# Edits to a minibinder against a HIT domain-containing protein

The target was a HIT domain-containing protein from Methanosarcinaceae.

Target sequence: MDCIFCKIAKGEIPCFKVFEDGNHLAFLDISPCSDGHTVVIPKKHSVSFLDLNEKEAGELFSFVNAVSKKIYDPLSADGLTIGSNIYESAGQTVMHTHIHIIPRYEGDGGGSTHSVVCSAQSSDMNFLAQIHKKITESSRAE

Starting binder sequence: PSYEEKMEELREALRKNLYKALFVMLELIKGFDDKERIARDMVEVLRDVGADAMVDFAAAVFEKNGHPEYARKLRERWNQ

The two are predicted to dock like this:
Amino acid sequence: MDCIFCKIAKGEIPCFKVFEDGNHLAFLDISPCSDGHTVVIPKKHSVSFLDLNEKEAGELFSFVNAVSKKIYDPLSADGLTIGSNIYESAGQTVMHTHIHIIPRYEGDGGGSTHSVVCSAQSSDMNFLAQIHKKITESSRAE
Amino acid sequence: PSYEEKMEELREALRKNLYKALFVMLELIKGFDDKERIARDMVEVLRDVGADAMVDFAAAVFEKNGHPEYARKLRERWNQ
């Protein structure tokens, strides 16, 4: 496997380990967006969060919750932003499922999840209804 | 790719993506025989780029892959 996060999980590439269980590893991002920016990975290789089954996704986020609690108070964080970039169009550069935990501090100048995409979107109720229908009708037959 | 191309790839990665840089360090260590040359040249690249913080990571890649003697030599050269 030529994946850098797989190499980190195997111990071939160093990291600042934050927490670990049998199937997951958390380590500091070496290009952090904030003090304590942490990356959580499943040790088993997959490309993105969409590749996980329900059990895997649940266990991953249970671990993310534990890591979040572990780092929050020692860093005196004022909040957290948690997320995942899925595929290249959303900015994914390492093709191994990972969740970012980004501690937030009052005055850090960062935005919320609403500022990730810098474009005005329609709030027309008819358009929202069309989008809702597109999603729910595609899912029901399956 | 040649040794020189891989070393240039390291230089570029150190400016853009430090995880990629660590991966290229691993490829250098596994892909080429002259570990002393690799360690020496990595120090030169780290100095040129100003990536002081990556010195201990570079040494750790040597250590974790069976070359603690070259990790030590890398650190010694950096301090000269």
């Amino acid at each position: 496997m030529d994946c850098i996060f797989c190499k980190i999980a195997k111990g071939e590439i160093p990291c600042f380990k934050v927490f670990e269980d049998g199937n997951h590893l958390a380590f500091l991002d070496i290009s952090p967006c904030s003090d304590g920016h942490t990356v959580v990975i499943p040790k088993k290789h997959s490309v993105s969060f969409l590749d996980l089954n329900e059990k895997e996704a649940g266990e991953l986020f249970s671990f993310v919750n534990a890591v979040s609690k572990k780092i929050y108070d020692p860093l005196s964080a004022d909040g957290l932003t948690i997320g995942s970039n899925i595929y290249e169009s959303a900015g994914q550069t390492v093709m191994h499922t990972h969740i970012h935990i980004i501690p937030r501090y009052e005055g850090d100048g960062g935005g919320s999840t609403h500022s990730v995409v810098c474009s005005a979107q329609s709030s027309d109720m008819n358009f929202l209804a069309q989008i809702h229908k597109k999603i729910t009708e595609s899912s029901r037959a399956e | 790719p040649s040794y020189e191309e891989k070393m240039e790839e390291l230089r570029e990665a150190l400016r853009k993506n430090l995880y990629k840089a660590l991966f290229v360090m691993l490829e250098l260590i596994k892909g080429f025989d002259d570990k002393e040359r690799i360690a020496r040249d990595m120090v030169e690249v780290l100095r040129d780029v100003g990536a002081d913080a990556m010195v201990d990571f570079a040494a750790a890649v040597f250590e974790k892959n069976g070359h603690p003697e070259y990790a030590r030599k890398l650190r010694e050269r950096w301090n000269q």

All structures and binding effects described here were computed, and none were measured.

## 1. Leucine 26 to valine

Changing binder leucine 26 to valine was predicted to impair binding. Leu26, in helix 2, had rested against target Lys7 and Ile13, whereas the mutant could not be placed reliably on the target. Valine is shorter and less suited to helices, and either property may have mattered. The starting design was kept.

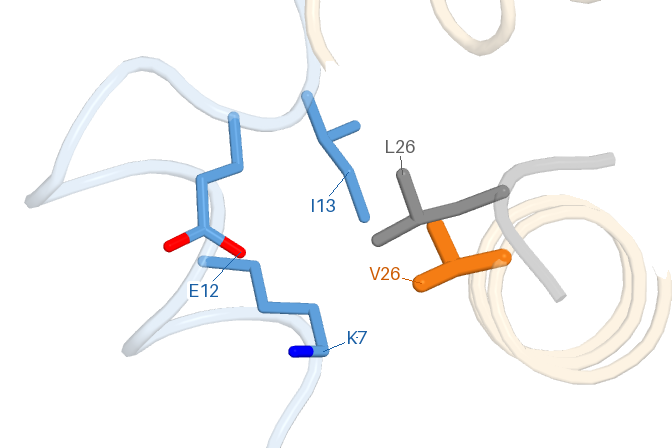
Leucine 26 to valine beside target Lys7, Glu12 and Ile13, with the old side chain gray, the new one orange and target residues blue. Throughout, dashed lines are the polar contacts of just the one model drawn; some don't hold up in repeat predictions, and the text doesn't count them.

## 2. Tyrosine 19 to tryptophan

With tyrosine 19 changed to tryptophan, the binder ranked higher. Tyr19, in helix 2, had contacted target Ile4, Phe5, Ile8, Phe27, Asp29 and Ile30, and had hydrogen-bonded to the backbone of target Leu28 and Ile30. Tryptophan kept the packing partners but lost the hydrogen bonds. Its larger ring system probably filled this mostly hydrophobic pocket well enough to outweigh that loss. The mutant became the best design so far.

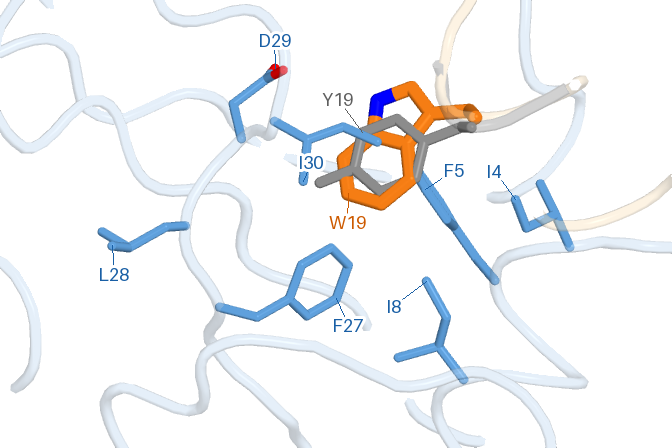
Tyrosine 19 to tryptophan among target Ile4, Phe5, Ile8, Phe27, Leu28, Asp29 and Ile30.

## 3. Tryptophan 19 to arginine and leucine 26 to tyrosine

The mutant combining tryptophan 19 to arginine with leucine 26 to tyrosine was far less likely to bind, by the model. Its position on the target was uncertain. Arginine put a charge where Trp19 had occupied the hydrophobic pocket, while tyrosine added bulk where Leu26 had met target Lys7 and Ile13. Either could have been responsible, and both edits were dropped.

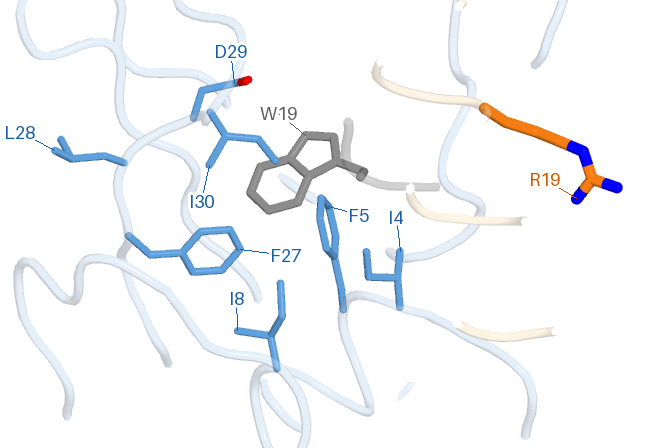
Tryptophan 19 to arginine, with the mutant laid onto the earlier design's pose, near target Ile4, Phe5, Ile8, Phe27 and Ile30.

## 4. Phenylalanine 23 to leucine and lysine 64 to arginine

Together, phenylalanine 23 to leucine and lysine 64 to arginine were predicted to improve binding. In helix 2, Phe23 had reached target Asp2, Ile4 and Lys7, of which leucine retained only Ile4. In helix 4, Arg64 preserved the lysine's contacts with target Glu12 and Pro14 and added a hydrogen bond to the backbone of target Gly11. Arginine's guanidinium group suits exposed backbone carbonyls, although the benefit could not be assigned to either edit alone. Both were carried forward.

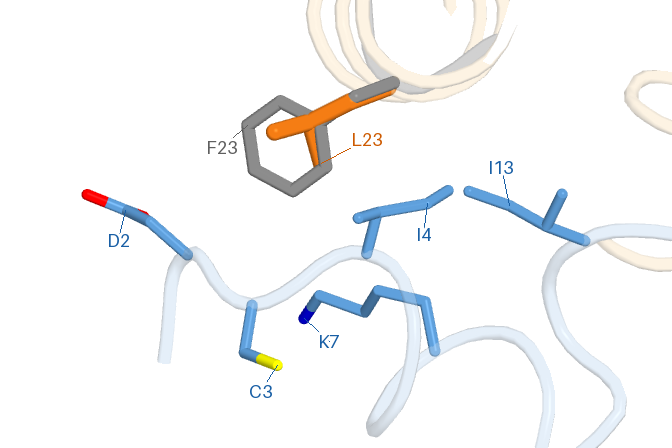
Phenylalanine 23 to leucine near target Asp2, Ile4 and Lys7.

## 5. Tryptophan 19 to phenylalanine

Editing tryptophan 19 to phenylalanine gave a mutant that ranked lower. Phenylalanine touched the same target residues, Ile4, Phe5, Ile8, Phe27, Asp29 and Ile30, so the identity of the partners did not explain the difference. The single ring presumably buried less of the pocket's surface. Trp19 was retained.

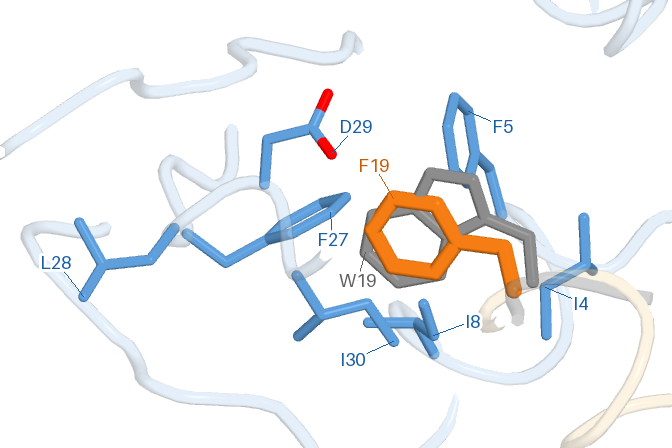
Tryptophan 19 to phenylalanine among target Ile4, Phe5, Ile8, Phe27 and Ile30.

## 6. Alanine 60 to glycine

The edit of alanine 60 to glycine was predicted to be helpful. Ala60, in helix 4, had lain against target Pro14, which glycine only grazed, and binder Leu26 gained a contact with target Glu12. Glycine usually destabilizes a helix, but removing the methyl group may have let the binder settle more closely around this target loop. This mutant took over as the best design so far.

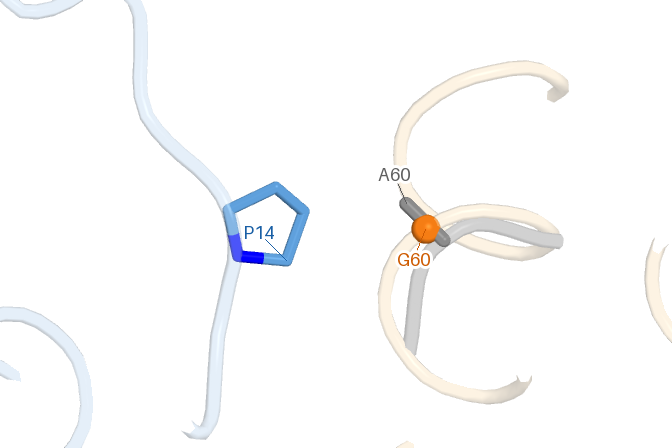
Alanine 60 to glycine beside target Pro14.

## 7. Leucine 22 to methionine

Changing leucine 22 to methionine made the binder less likely to bind, by the model. Leu22, in helix 2, had contacted target Ile13 and Ile30; methionine kept both and also reached target Pro14. The added contact therefore gave no guide to the outcome. A flexible, unbranched chain may have fitted the two isoleucines less snugly, and Leu22 stayed.

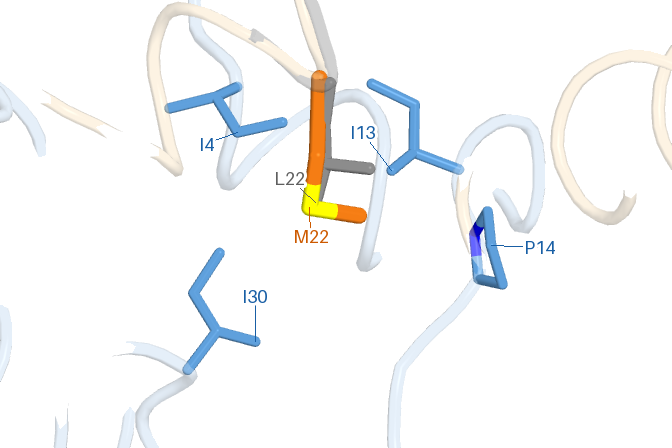
Leucine 22 to methionine near target Ile13, Pro14 and Ile30.

## 8. Arginine 64 to phenylalanine

The arginine 64 to phenylalanine edit was predicted to be harmful. The ring lay along target Glu12, Ile13 and Pro14, as arginine did in the best design so far, but could not hydrogen-bond to the backbone of target Gly11. Elsewhere, binder Trp19 lost a contact with target Val94, and binder Leu22 lost target Ile30. The missing bond and an apparent shift in packing may both have contributed. Arg64 was kept.

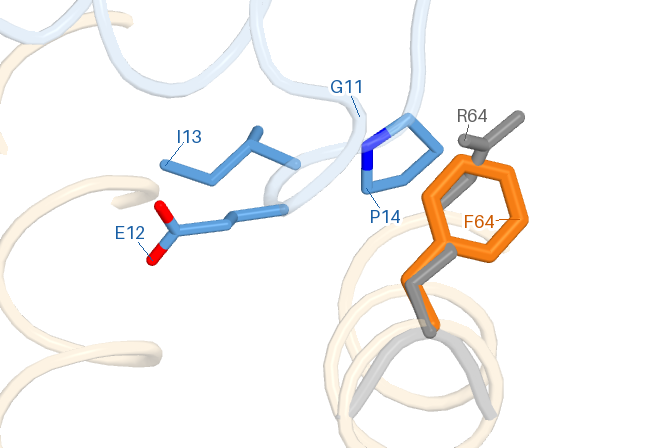
Arginine 64 to phenylalanine alongside target Gly11, Glu12, Ile13 and Pro14.

## 9. Leucine 23 to phenylalanine and phenylalanine 57 to glutamine

A mutant carrying leucine 23 to phenylalanine and phenylalanine 57 to glutamine ranked lower. Phe23 added target Lys7 to the leucine's partners, by then Asp2 and Ile4, and binder Glu27 no longer lay near the like-charged target Asp2. In helix 4, however, Phe57 had covered target Pro14, Phe16 and Ile30, whereas glutamine only brushed the first two. Losing this hydrophobic cover was a plausible cause, though the edits were not separated. Neither was adopted.

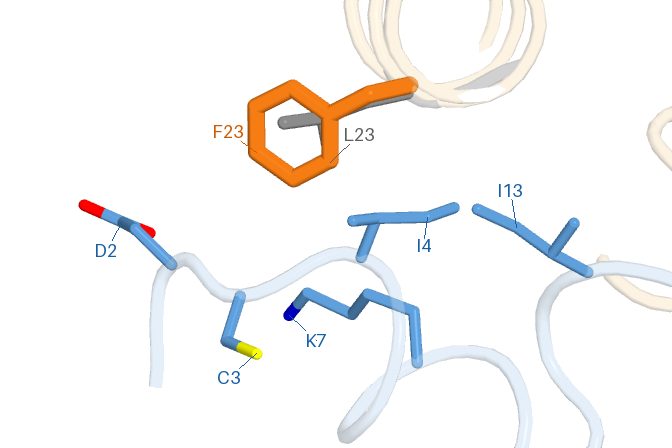
Leucine 23 to phenylalanine near target Asp2, Ile4 and Lys7.

## 10. Valine 61 to leucine

Editing valine 61 to leucine was predicted to impair binding. Val61, in helix 4, had contacted target Pro14, and leucine extended to target Ile13 as well. Binder Leu23 gained target Lys7, but binder Leu26 lost target Glu12 and binder Arg64 lost target Ile13. The longer side chain seemed to disturb its neighbours' fit, and valine was retained.

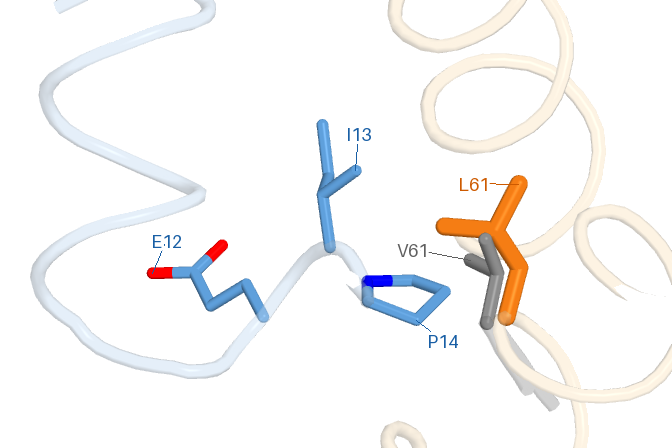
Valine 61 to leucine beside target Glu12, Ile13 and Pro14.

## 11. Valine 61 to asparagine

With valine 61 changed to asparagine, the binder was much less likely to bind, by the model. No dependable arrangement of the complex emerged. Asparagine is close to valine in size, but its polar amide was probably a poor partner for the nonpolar ring of target Pro14. The edit was discarded.

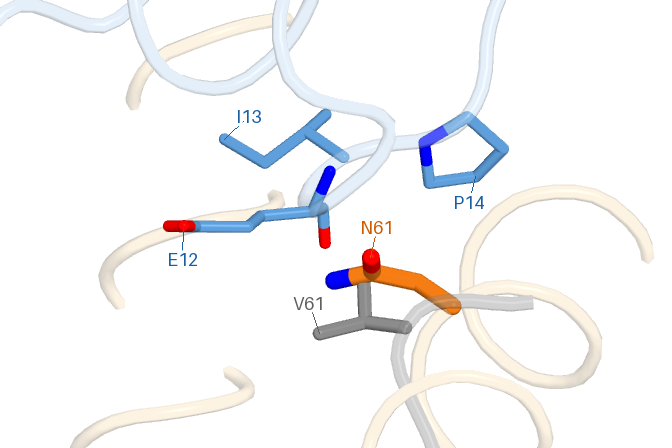
Valine 61 to asparagine near target Glu12, Ile13 and Pro14.

## 12. Glutamate 27 to lysine

The glutamate 27 to lysine edit was predicted to be harmless, with no clear benefit. Glu27, in helix 2, had sat near the like charge of target Asp2, and lysine turned that pairing into a salt bridge. Such pairs often contribute little when exposed to water, which may have been the case here. The best design so far kept Glu27.

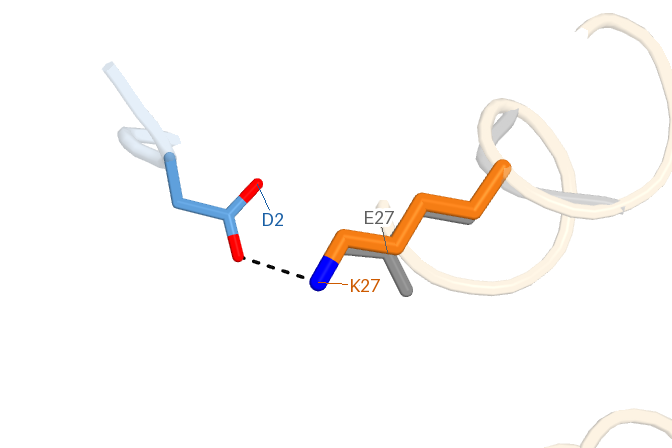
Glutamate 27 to lysine beside target Asp2.

## 13. Phenylalanine 57 to lysine

Changing phenylalanine 57 to lysine was predicted to be very harmful. Of the ring's target partners, Pro14, Phe16 and Ile30, lysine held only Phe16. A slender, charged side chain was apparently unable to cover this nonpolar patch, consistent with the earlier mutant containing Gln57. Phe57 remained.

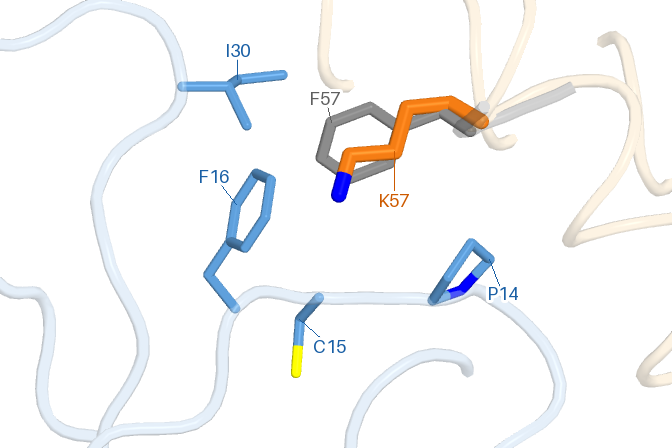
Phenylalanine 57 to lysine near target Pro14, Phe16 and Ile30.

## 14. Leucine 26 to arginine

The leucine 26 to arginine mutant ranked lower. Arginine maintained the contacts with target Lys7, Glu12 and Ile13 and formed a salt bridge with Glu12. It also brought a positive charge close to target Lys7, and binder Lys30 lost its own bridge to target Glu12. The edit thus seemed to trade one salt bridge for another while adding repulsion, and it was not kept.

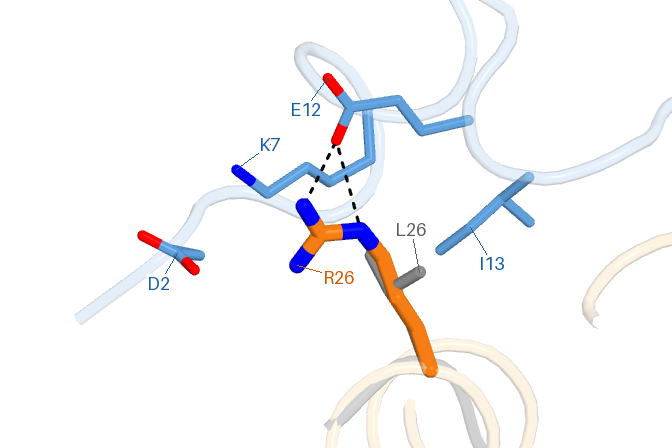
Leucine 26 to arginine among target Lys7, Glu12 and Ile13.

## 15. Tryptophan 19 to serine

Editing tryptophan 19 to serine was predicted to impair binding severely. Tryptophan had spanned the pocket from target Ile4 and Phe5 to Ile30 and Val94, while serine made only glancing contact with Ile4 and Ile30. Binder Leu23 also exchanged target Asp2 for Lys7. The small polar side chain presumably left the pocket largely empty, and Trp19 stayed.

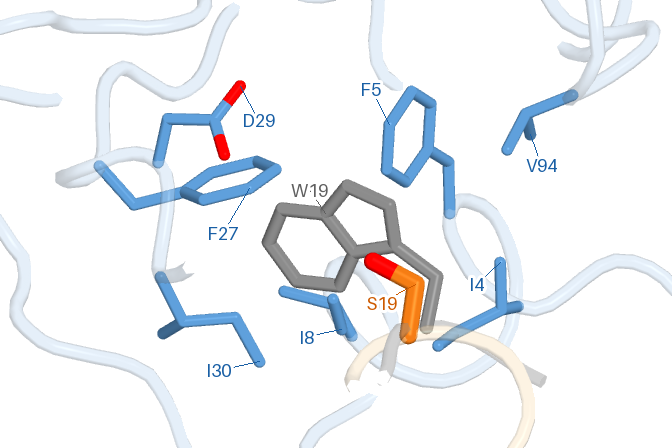
Tryptophan 19 to serine among target Ile4, Phe5, Ile8, Phe27, Ile30 and Val94.

## 16. Leucine 22 to glutamine and leucine 23 to phenylalanine

Pairing leucine 22 to glutamine with leucine 23 to phenylalanine gave a mutant that ranked far lower. Gln22 kept target Ile13 and hydrogen-bonded to the backbone of target Pro14, but lost target Ile30. Phe23 again added target Lys7, and binder Glu27 was no longer close to target Asp2. A polar group between the target's isoleucines may have cost more than its hydrogen bond returned, although Phe23 could have shared responsibility. Both edits were dropped.

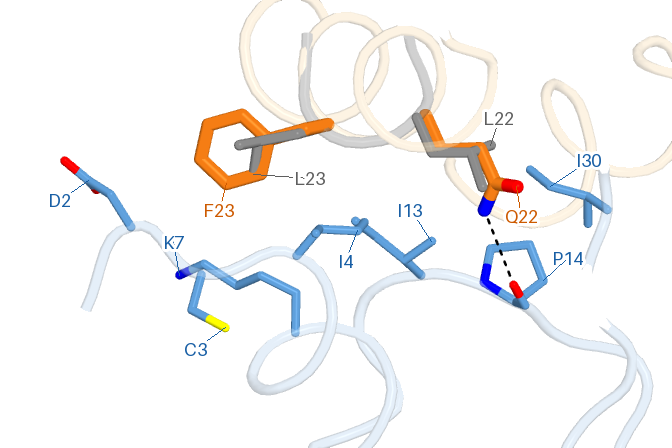
Leucine 22 to glutamine and leucine 23 to phenylalanine near target Asp2, Ile4, Lys7, Ile13, Pro14 and Ile30.

## 17. Phenylalanine 57 to tyrosine

After the edit of phenylalanine 57 to tyrosine, the binder was about equally likely to bind, by the model. Tyrosine preserved the contacts with target Pro14, Phe16 and Ile30. Binder Met54 gained target Ile30, while binder Leu26 lost target Glu12. The aromatic ring appeared to be what mattered, with the hydroxyl tolerated. Phe57 was retained.

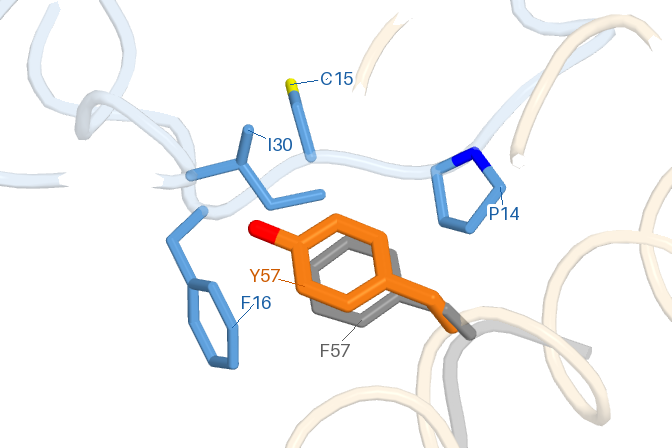
Phenylalanine 57 to tyrosine near target Pro14, Phe16 and Ile30.

## 18. Tryptophan 19 to proline

Changing tryptophan 19 to proline was predicted to be strongly harmful. Of the pocket's residues, proline contacted only target Ile30, which binder Leu22 no longer reached. Besides being too small to fill the site, proline lacks a backbone amide hydrogen and may have distorted helix 2. The edit was not adopted.

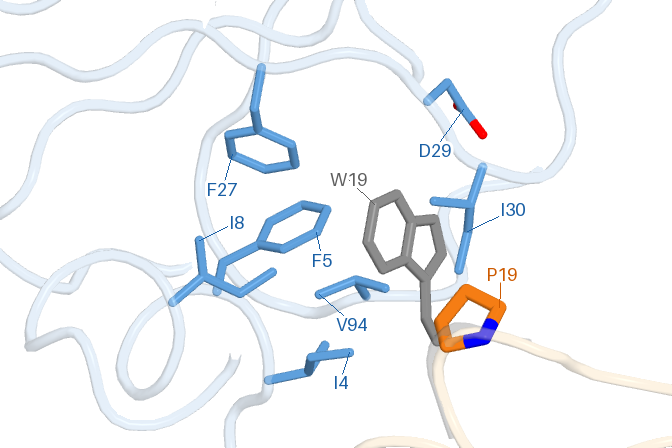
Tryptophan 19 to proline among target Ile4, Phe5, Ile8, Phe27, Ile30 and Val94.

## The final design

The best design overall was mutant 6, which combined tyrosine 19 to tryptophan, phenylalanine 23 to leucine, alanine 60 to glycine and lysine 64 to arginine. It ranked far higher than the starting design, and its interface was predicted with confidence.

Final binder sequence: PSYEEKMEELREALRKNLWKALLVMLELIKGFDDKERIARDMVEVLRDVGADAMVDFAAGVFERNGHPEYARKLRERWNQ

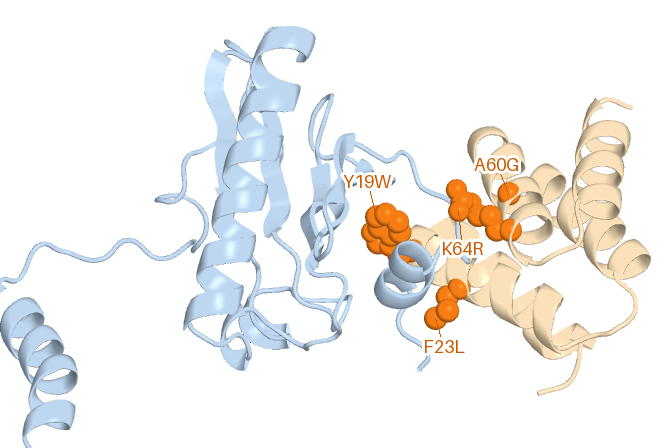
The whole final complex, with the target pale blue, the binder pale orange and side chains that differ from the start as orange spheres.

## What the predictions favored

The predictions favored a largely hydrophobic face on binder helices 2 and 4. Position 19 needed a large aromatic side chain for the pocket around target Ile4, Phe5, Ile8, Phe27 and Ile30, with tryptophan ranking above tyrosine and phenylalanine. Position 57 took phenylalanine or tyrosine over target Pro14, Phe16 and Ile30. Leucine was preferred at positions 22 and 26, beside target Ile13, and compact residues near target Pro14: glycine at 60 and valine at 61.

Polar contacts lay along the target's Gly11–Glu12 loop segment, where binder Arg64 and Asn65 hydrogen-bonded to the backbone and binder Lys30 paired with target Glu12. Arginine ranked above phenylalanine at 64, while the individual value of Leu23 remained unresolved.

The predictions argued against small residues or proline at 19, lysine at 57, a larger or polar residue at 61, and valine or arginine at 26. An added contact or salt bridge, as with Met22 or Lys27, was not in itself enough to improve predicted binding.